The site on precorrin-2 dehydrogenase from Lachnospiraceae posed a problem of mixed chemistry. Helices rich in arginine and lysine lay beside a short hydrophobic strand and an acidic patch, so a binder had to accommodate both signs of charge as well as nonpolar surface. All structures and binding effects described here were computed, and none was measured.

Target sequence: MKKPFFPMFVDLSEKRIVIVGGGKVAARRACTLAAFASDILVASPEAEEEIHQLERDKVLKWYRGTYHESLLDKADIVLAATDDAALNEEVARCCRKRGILVNTSHKKELCDFYFPAVAIQGNVVAGITASGQDHAKARKAAGQIRLALKDLEKEDISTNE

Starting binder, a 94-residue minibinder with three helices: SEDLELYKRELEELRKDANQLRREIRRFEKSAQNGNKAIADKLKRKALQIIANFAQLAEASDDIEDKDFKKEKEDLKKSLRSVIDLYNEVKAKQ

Predicted structure:
Amino acid sequence: MKKPFFPMFVDLSEKRIVIVGGGKVAARRACTLAAFASDILVASPEAEEEIHQLERDKVLKWYRGTYHESLLDKADIVLAATDDAALNEEVARCCRKRGILVNTSHKKELCDFYFPAVAIQGNVVAGITASGQDHAKARKAAGQIRLALKDLEKEDISTNE
Amino acid sequence: SEDLELYKRELEELRKDANQLRREIRRFEKSAQNGNKAIADKLKRKALQIIANFAQLAEASDDIEDKDFKKEKEDLKKSLRSVIDLYNEVKAKQ
């Protein structure tokens, strides 16, 4: 019987992250990760405007093309975030063969970790998951936490910390 | 709903403003002197956090009530305005 995943905060500042996919899910993941990581590659034939804006500002790199296994050669973490379930499964299989941690957007059973709902205020970060099964509940909880963290914004401005 | 679509459109415009602000801060950081470079770096990181929060709110749009979406959007707008005001103050001193 599988136990729930343990929450851990991971230092991504020196990690290479590869996002396979350029749609809205990939864009939102990239936007969130940009606050934590500096080496983000998005691999897709096409990409949302948000990804192009981030690339122009040198927050991430965009590989324009279809997936091929060599894109994973230096990856520490991979997000398989396409609308093609077969492609996401192929990416996950390649990651496991290479010992790379992978998350897939289509099937929680293929995930080594969940991508959490996140709330951020200053140096305070909250990550919320419903064990990958109830994303709506996790997002609702993150919203409540984000509102509660608003009070810390005043503390940041007062400069006592 | 019609109200939700308005709020989503407003959120998209705020995201564009945050991206433009981050680009301006990045350019200012390159030419900033002494303590202003550190302040610019801090403001750039705050802008990235606001953009991440915008992305999180956008993802939640179908999962939360319209009034809660509006509330979070307005709070993020205030946070963005605070960063804009501080950036303009720092820029004016240099």

Each trial mutated the baseline, meaning the best binder so far. Residues belong to the binder unless identified as the target's.

From what the model said, Q56->Y likely diminished binding severely. On helix 2, Q56 had hydrogen-bonded to target T32 and the backbone of target V118 while resting against target A117 and V118. The tyrosine variant could not be placed reliably, which suggested that the ring was too bulky for this spot.

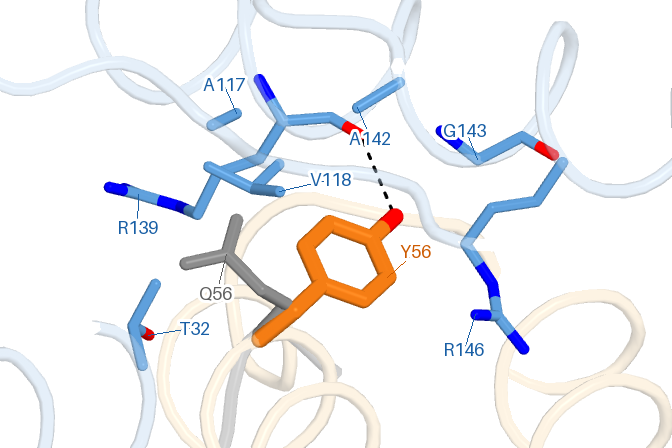
Q56->Y near target T32, A117 and V118, with the old side chain gray, the new one orange and target residues blue. Only one of the repeated predictions is pictured each time, with dashes for its possible hydrogen bonds; the text follows the consensus of the predictions, so the two can differ.

R22->K was worth a look, because it impaired predicted binding. This helix 1 arginine had lain against target D57, and lysine kept that contact and added a salt bridge. The contacts did not explain the loss.

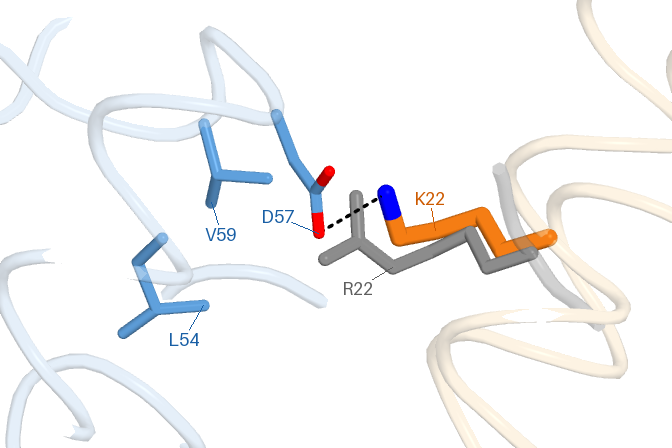
R22->K near target L54, D57 and V59.

Benchmarked against the baseline, the A55->H variant ranked far lower for predicted binding. A55, on helix 2, had only grazed target R28, C31 and T32. With histidine no dependable complex emerged, so the light contact probably reflected a gap too narrow for a ring.

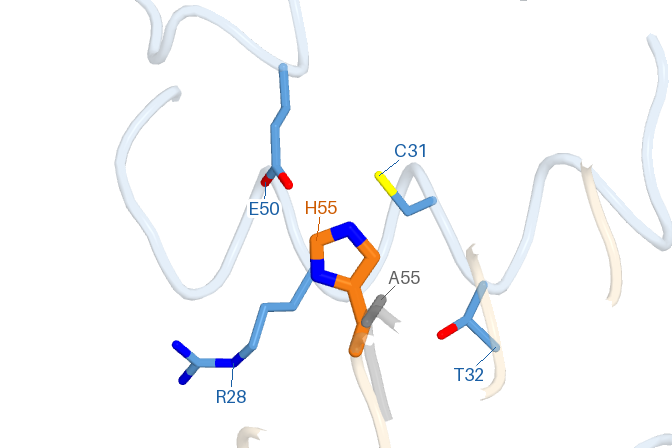
A55->H near target R28, C31 and T32.

For Q56->R, modelled binding was lower. Arginine kept the hydrogen bond to the backbone of target V118 and touched target A117 and A142, but it lost the bond to target T32. It also brought a positive charge close to target R146, a likely further cost.

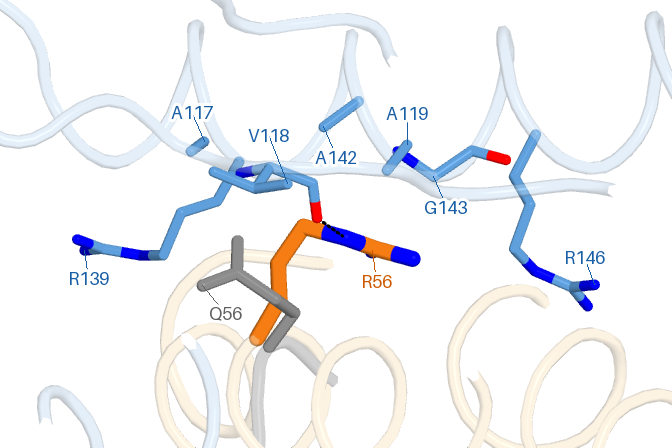
Q56->R near target A117, V118, A142 and R146.

According to the model, Q56->M likely weakened binding. Methionine fitted against target T32 and A117 but made neither of glutamine's hydrogen bonds. All three replacements at this position pointed to the value of a slim, neutral amide able to link the target's helix to its strand.

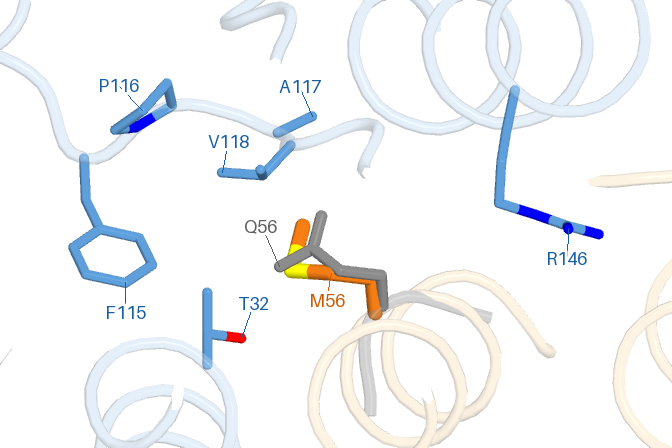
Q56->M near target T32, A117 and V118.

The combination of R23->Q, R26->Q and D63->E merited a look, as it reduced predicted binding. On helix 1, Q23 traded a salt bridge with target D57 for a hydrogen bond, and Q26 gave up arginine's contacts with target K58 and the backbone of target D57. In the loop, E63 preserved the salt bridge to target R139. Removing positive charge near target D57 was a plausible cause, though no mutation was tested alone.

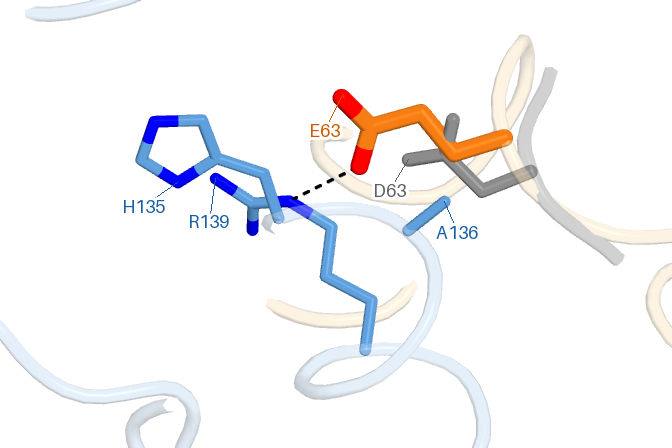
D63->E near target H135, A136 and R139.

Against the baseline, E59->R ranked far lower for computed binding. E59, on helix 2, had lain against target R28 and formed salt bridges with target R29 and R139. The variant had no trustworthy pose, consistent with repulsion from placing another arginine among these three.

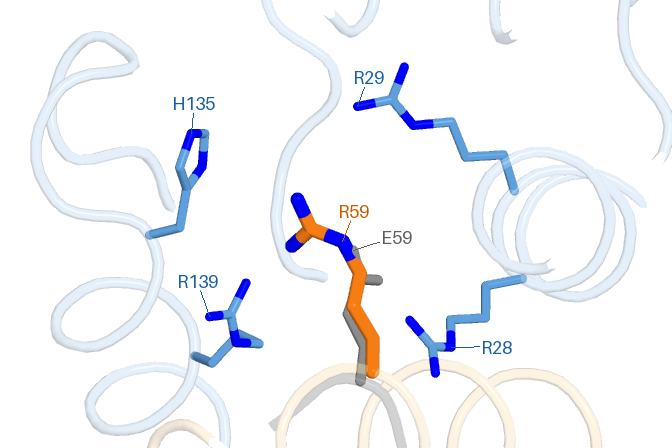
E59->R near target R28, R29 and R139.

For A52->K, E59->V and I64->E together, predicted binding was much lower. A52 had sat against target T32, E59 among the target's arginines, and the loop residue I64 against target K140. The model found no convincing arrangement. Crowding at position 52 and the missing acid at 59 were both reasonable suspects, but their effects could not be separated.

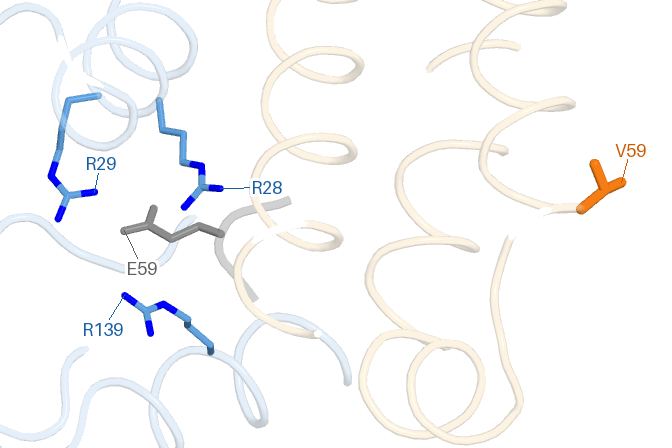
E59->V near target R28, R29 and R139, with the variant laid onto the earlier design's pose.

The model indicated that N19->M likely enhanced binding. On helix 1, asparagine had offered a hydrogen bond to target Q53, whereas methionine spread across target E50, Q53 and L54. Salt bridges also appeared from R26 to target D57 and from E59 to target R28, although D63 and I64 lost their contacts. The wider nonpolar coverage probably helped, and M19 entered the baseline.

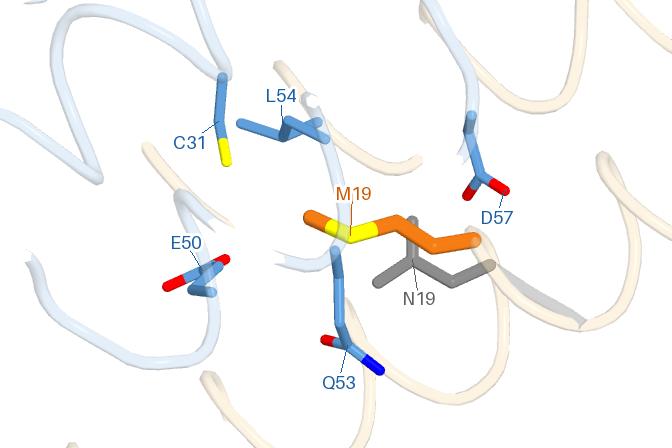
N19->M near target E50, Q53 and L54.

R15->S, K42->N and N53->F deserved a look as a set, because they sharply impaired modelled binding. S15 lost arginine's salt bridge to target E50, while position 42 had hardly met the target to begin with. On helix 2, F53 covered target V118, A119, I120 and R146 but forfeited the hydrogen bond to the backbone of target I120, and Q56 lost its bond to target T32. The added packing apparently could not repay these combined polar losses.

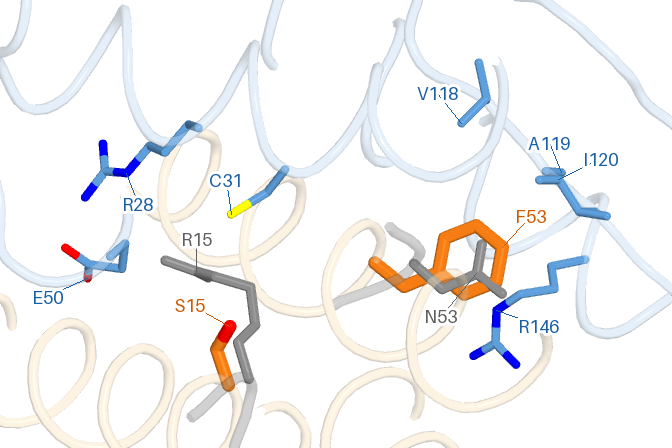
N53->F and R15->S, with target C31, E50, V118, I120 and R146.

Compared with the baseline, R81->Q ranked about equally for predicted binding. In this pose neither side chain made a lasting target contact from helix 3, which fitted the lack of effect. R81 was retained.

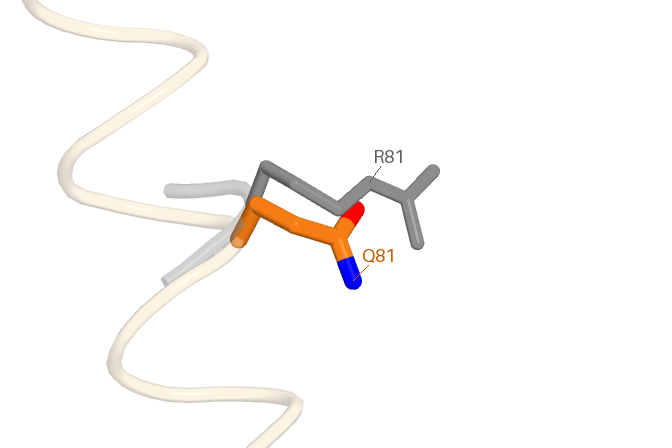
R81->Q, with no target residue close enough to be drawn.

For S79->P, computed binding was essentially steady. Serine on helix 3 had hydrogen-bonded to target K150 and E153, while proline only brushed target E153. Proline also tends to disrupt helices, but either the costs were small or the restored salt bridge from D63 to target R139 offset them. The baseline kept serine.

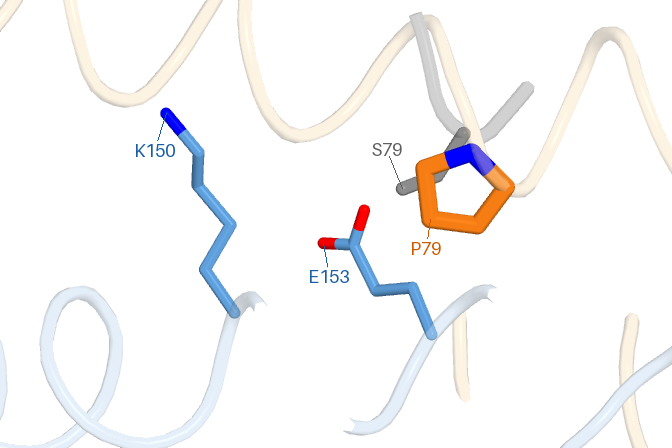
S79->P near target K150 and E153.

By the model's account, M19->N, E59->D and E72->Q together likely diminished binding. N19 exchanged methionine's packing for the original hydrogen bond to target Q53. The shorter D59 kept a salt bridge to target R28 but lost those to target R29 and R139, and Q72 on helix 3 lost the bridge to target R146. The reversion alone undid an earlier predicted gain, so the cost of the other two mutations remained uncertain.

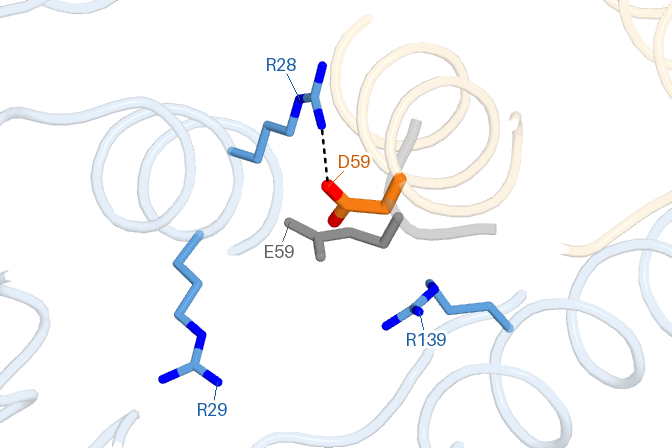
E59->D near target R28, R29 and R139.

E12->K, A55->Q and S79->R were worth examining, since together they greatly impaired predicted binding. K12, on helix 1, lost a salt bridge to target K24, though it removed an acid from near target E48 and E50. Q55 pressed against target R28 and C31, and R79 switched from target K150 and E153 to target Q121 and the backbone of target I120. Crowding at 55 would have agreed with the histidine result, but this trial did not isolate it.

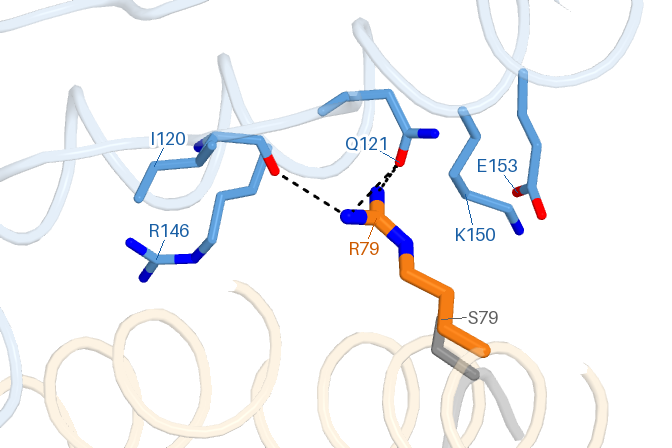
S79->R near target I120, Q121, K150 and E153.

Benchmarked against the baseline, the variant with Q49->K, D68->A and K71->Q ranked higher for predicted binding. On helix 2, K49 preserved glutamine's packing on target I120 and its hydrogen bond to the backbone of target G122. On helix 3, A68 gave up a salt bridge to target K140, and Q71 stayed against target L147. M19 shifted toward target D57 and V59. These contacts offered no clear reason for the gain, and all three mutations were carried forward.

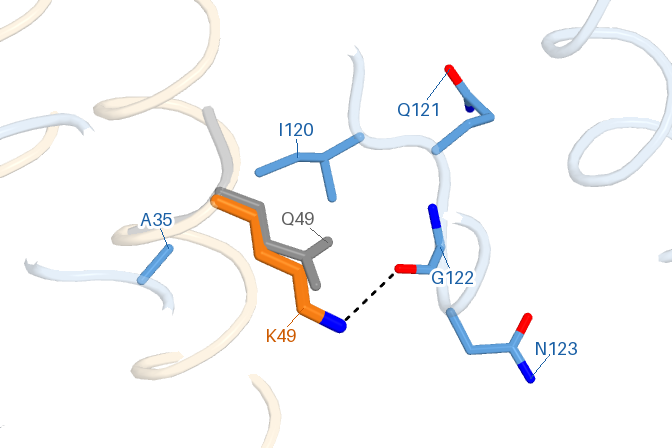
Q49->K near target I120, Q121 and G122.

For V83->T, modelled binding was higher. Neither residue had a stable target contact from helix 3, yet the pose shifted. Helix 1 now met the target's basic helix, with D3 bridging to target K140, L6 against target Q144 and R9 against target L147. Like-charge pairings of K8 with target R28 and E12 with target E50 disappeared. The gain probably came from this rearrangement, though why a hydroxyl in place of a methyl triggered it was unclear. T83 joined the baseline.

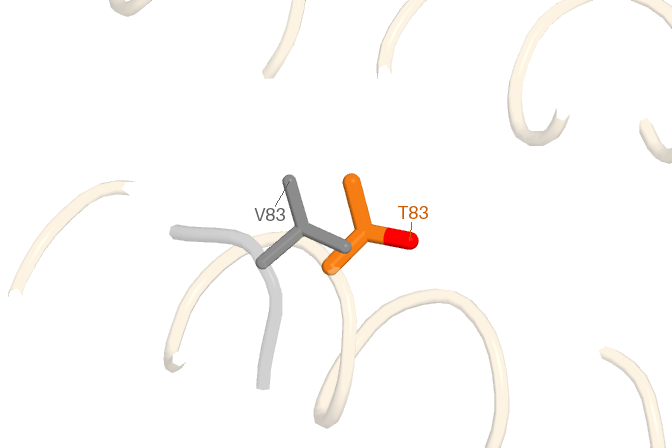
V83->T, with the old binder laid onto the new pose and no target residue close enough to be drawn.

From what the model said, N53->Y likely diminished binding severely. Asparagine had hydrogen-bonded to target R146 and the backbone of target I120, whereas tyrosine merely lay against target R146. Q56 also lost its bond to target T32, and E59 its bridge to target R29. As with phenylalanine, the ring seemed to disturb the surrounding polar network.

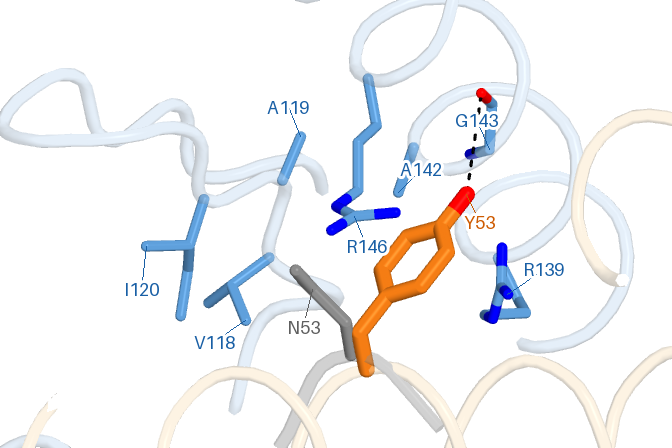
N53->Y near target V118, I120 and R146.

A55->L repaid a look, because it sharply impaired predicted binding. Leucine gained packing on target C31, but I51 lost contact with that residue, A52 left target T32, and K49 lost its bond to the backbone of target G122. The larger side chain probably wedged helix 2 away, in keeping with the histidine and glutamine variants.

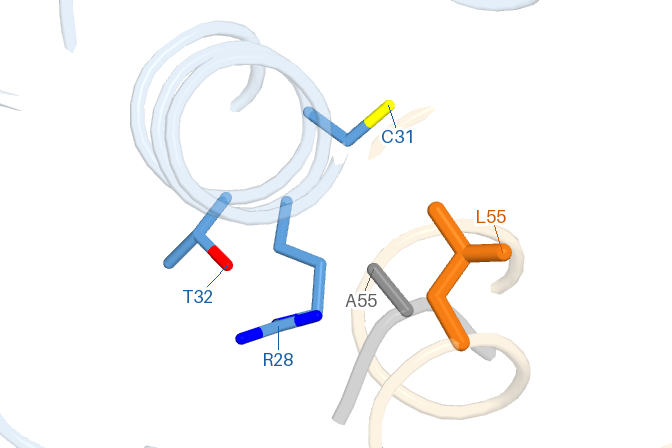
A55->L near target R28, C31 and T32.

The best design overall carried N19->M, Q49->K, D68->A, K71->Q and V83->T. Its predicted binding was far better than that of the starting binder, and its interface was modelled with confidence.

Final sequence: SEDLELYKRELEELRKDAMQLRREIRRFEKSAQNGNKAIADKLKRKALKIIANFAQLAEASDDIEDKAFKQEKEDLKKSLRSTIDLYNEVKAKQ

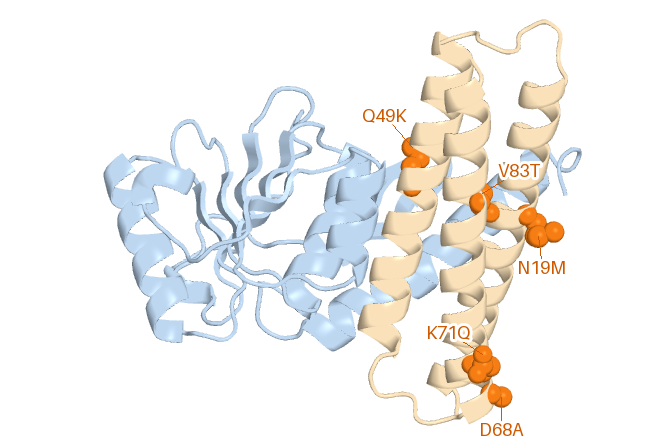
The whole final complex, with the target pale blue, the binder pale orange and the side chains that differ from the start as orange spheres.

The predictions favored a closely seated helix 2, whose main contacts survived the change of pose. It needed neutral amides at N53 and Q56 to bond with the backbone of target I120 and V118, alanine at 55, and glutamate at 59 to reach target R29 and R139. L48, I51 and A52 covered target C31, T32, A34 and A35, while either glutamine or lysine at 49 reached the backbone of target G122.

The flanking helices supplied complementary charge, and their roles depended on the pose. In the final model, D3, E10, E13 and D17 paired with target K140, R146, K154 and K150, respectively, while K77 and R81 paired with target E50 and D57. M19 had helped in the earlier pose but no longer lay in the interface. The predictions argued most strongly against aromatic rings at 53 or 56, larger side chains at 55, and positive charge at 59.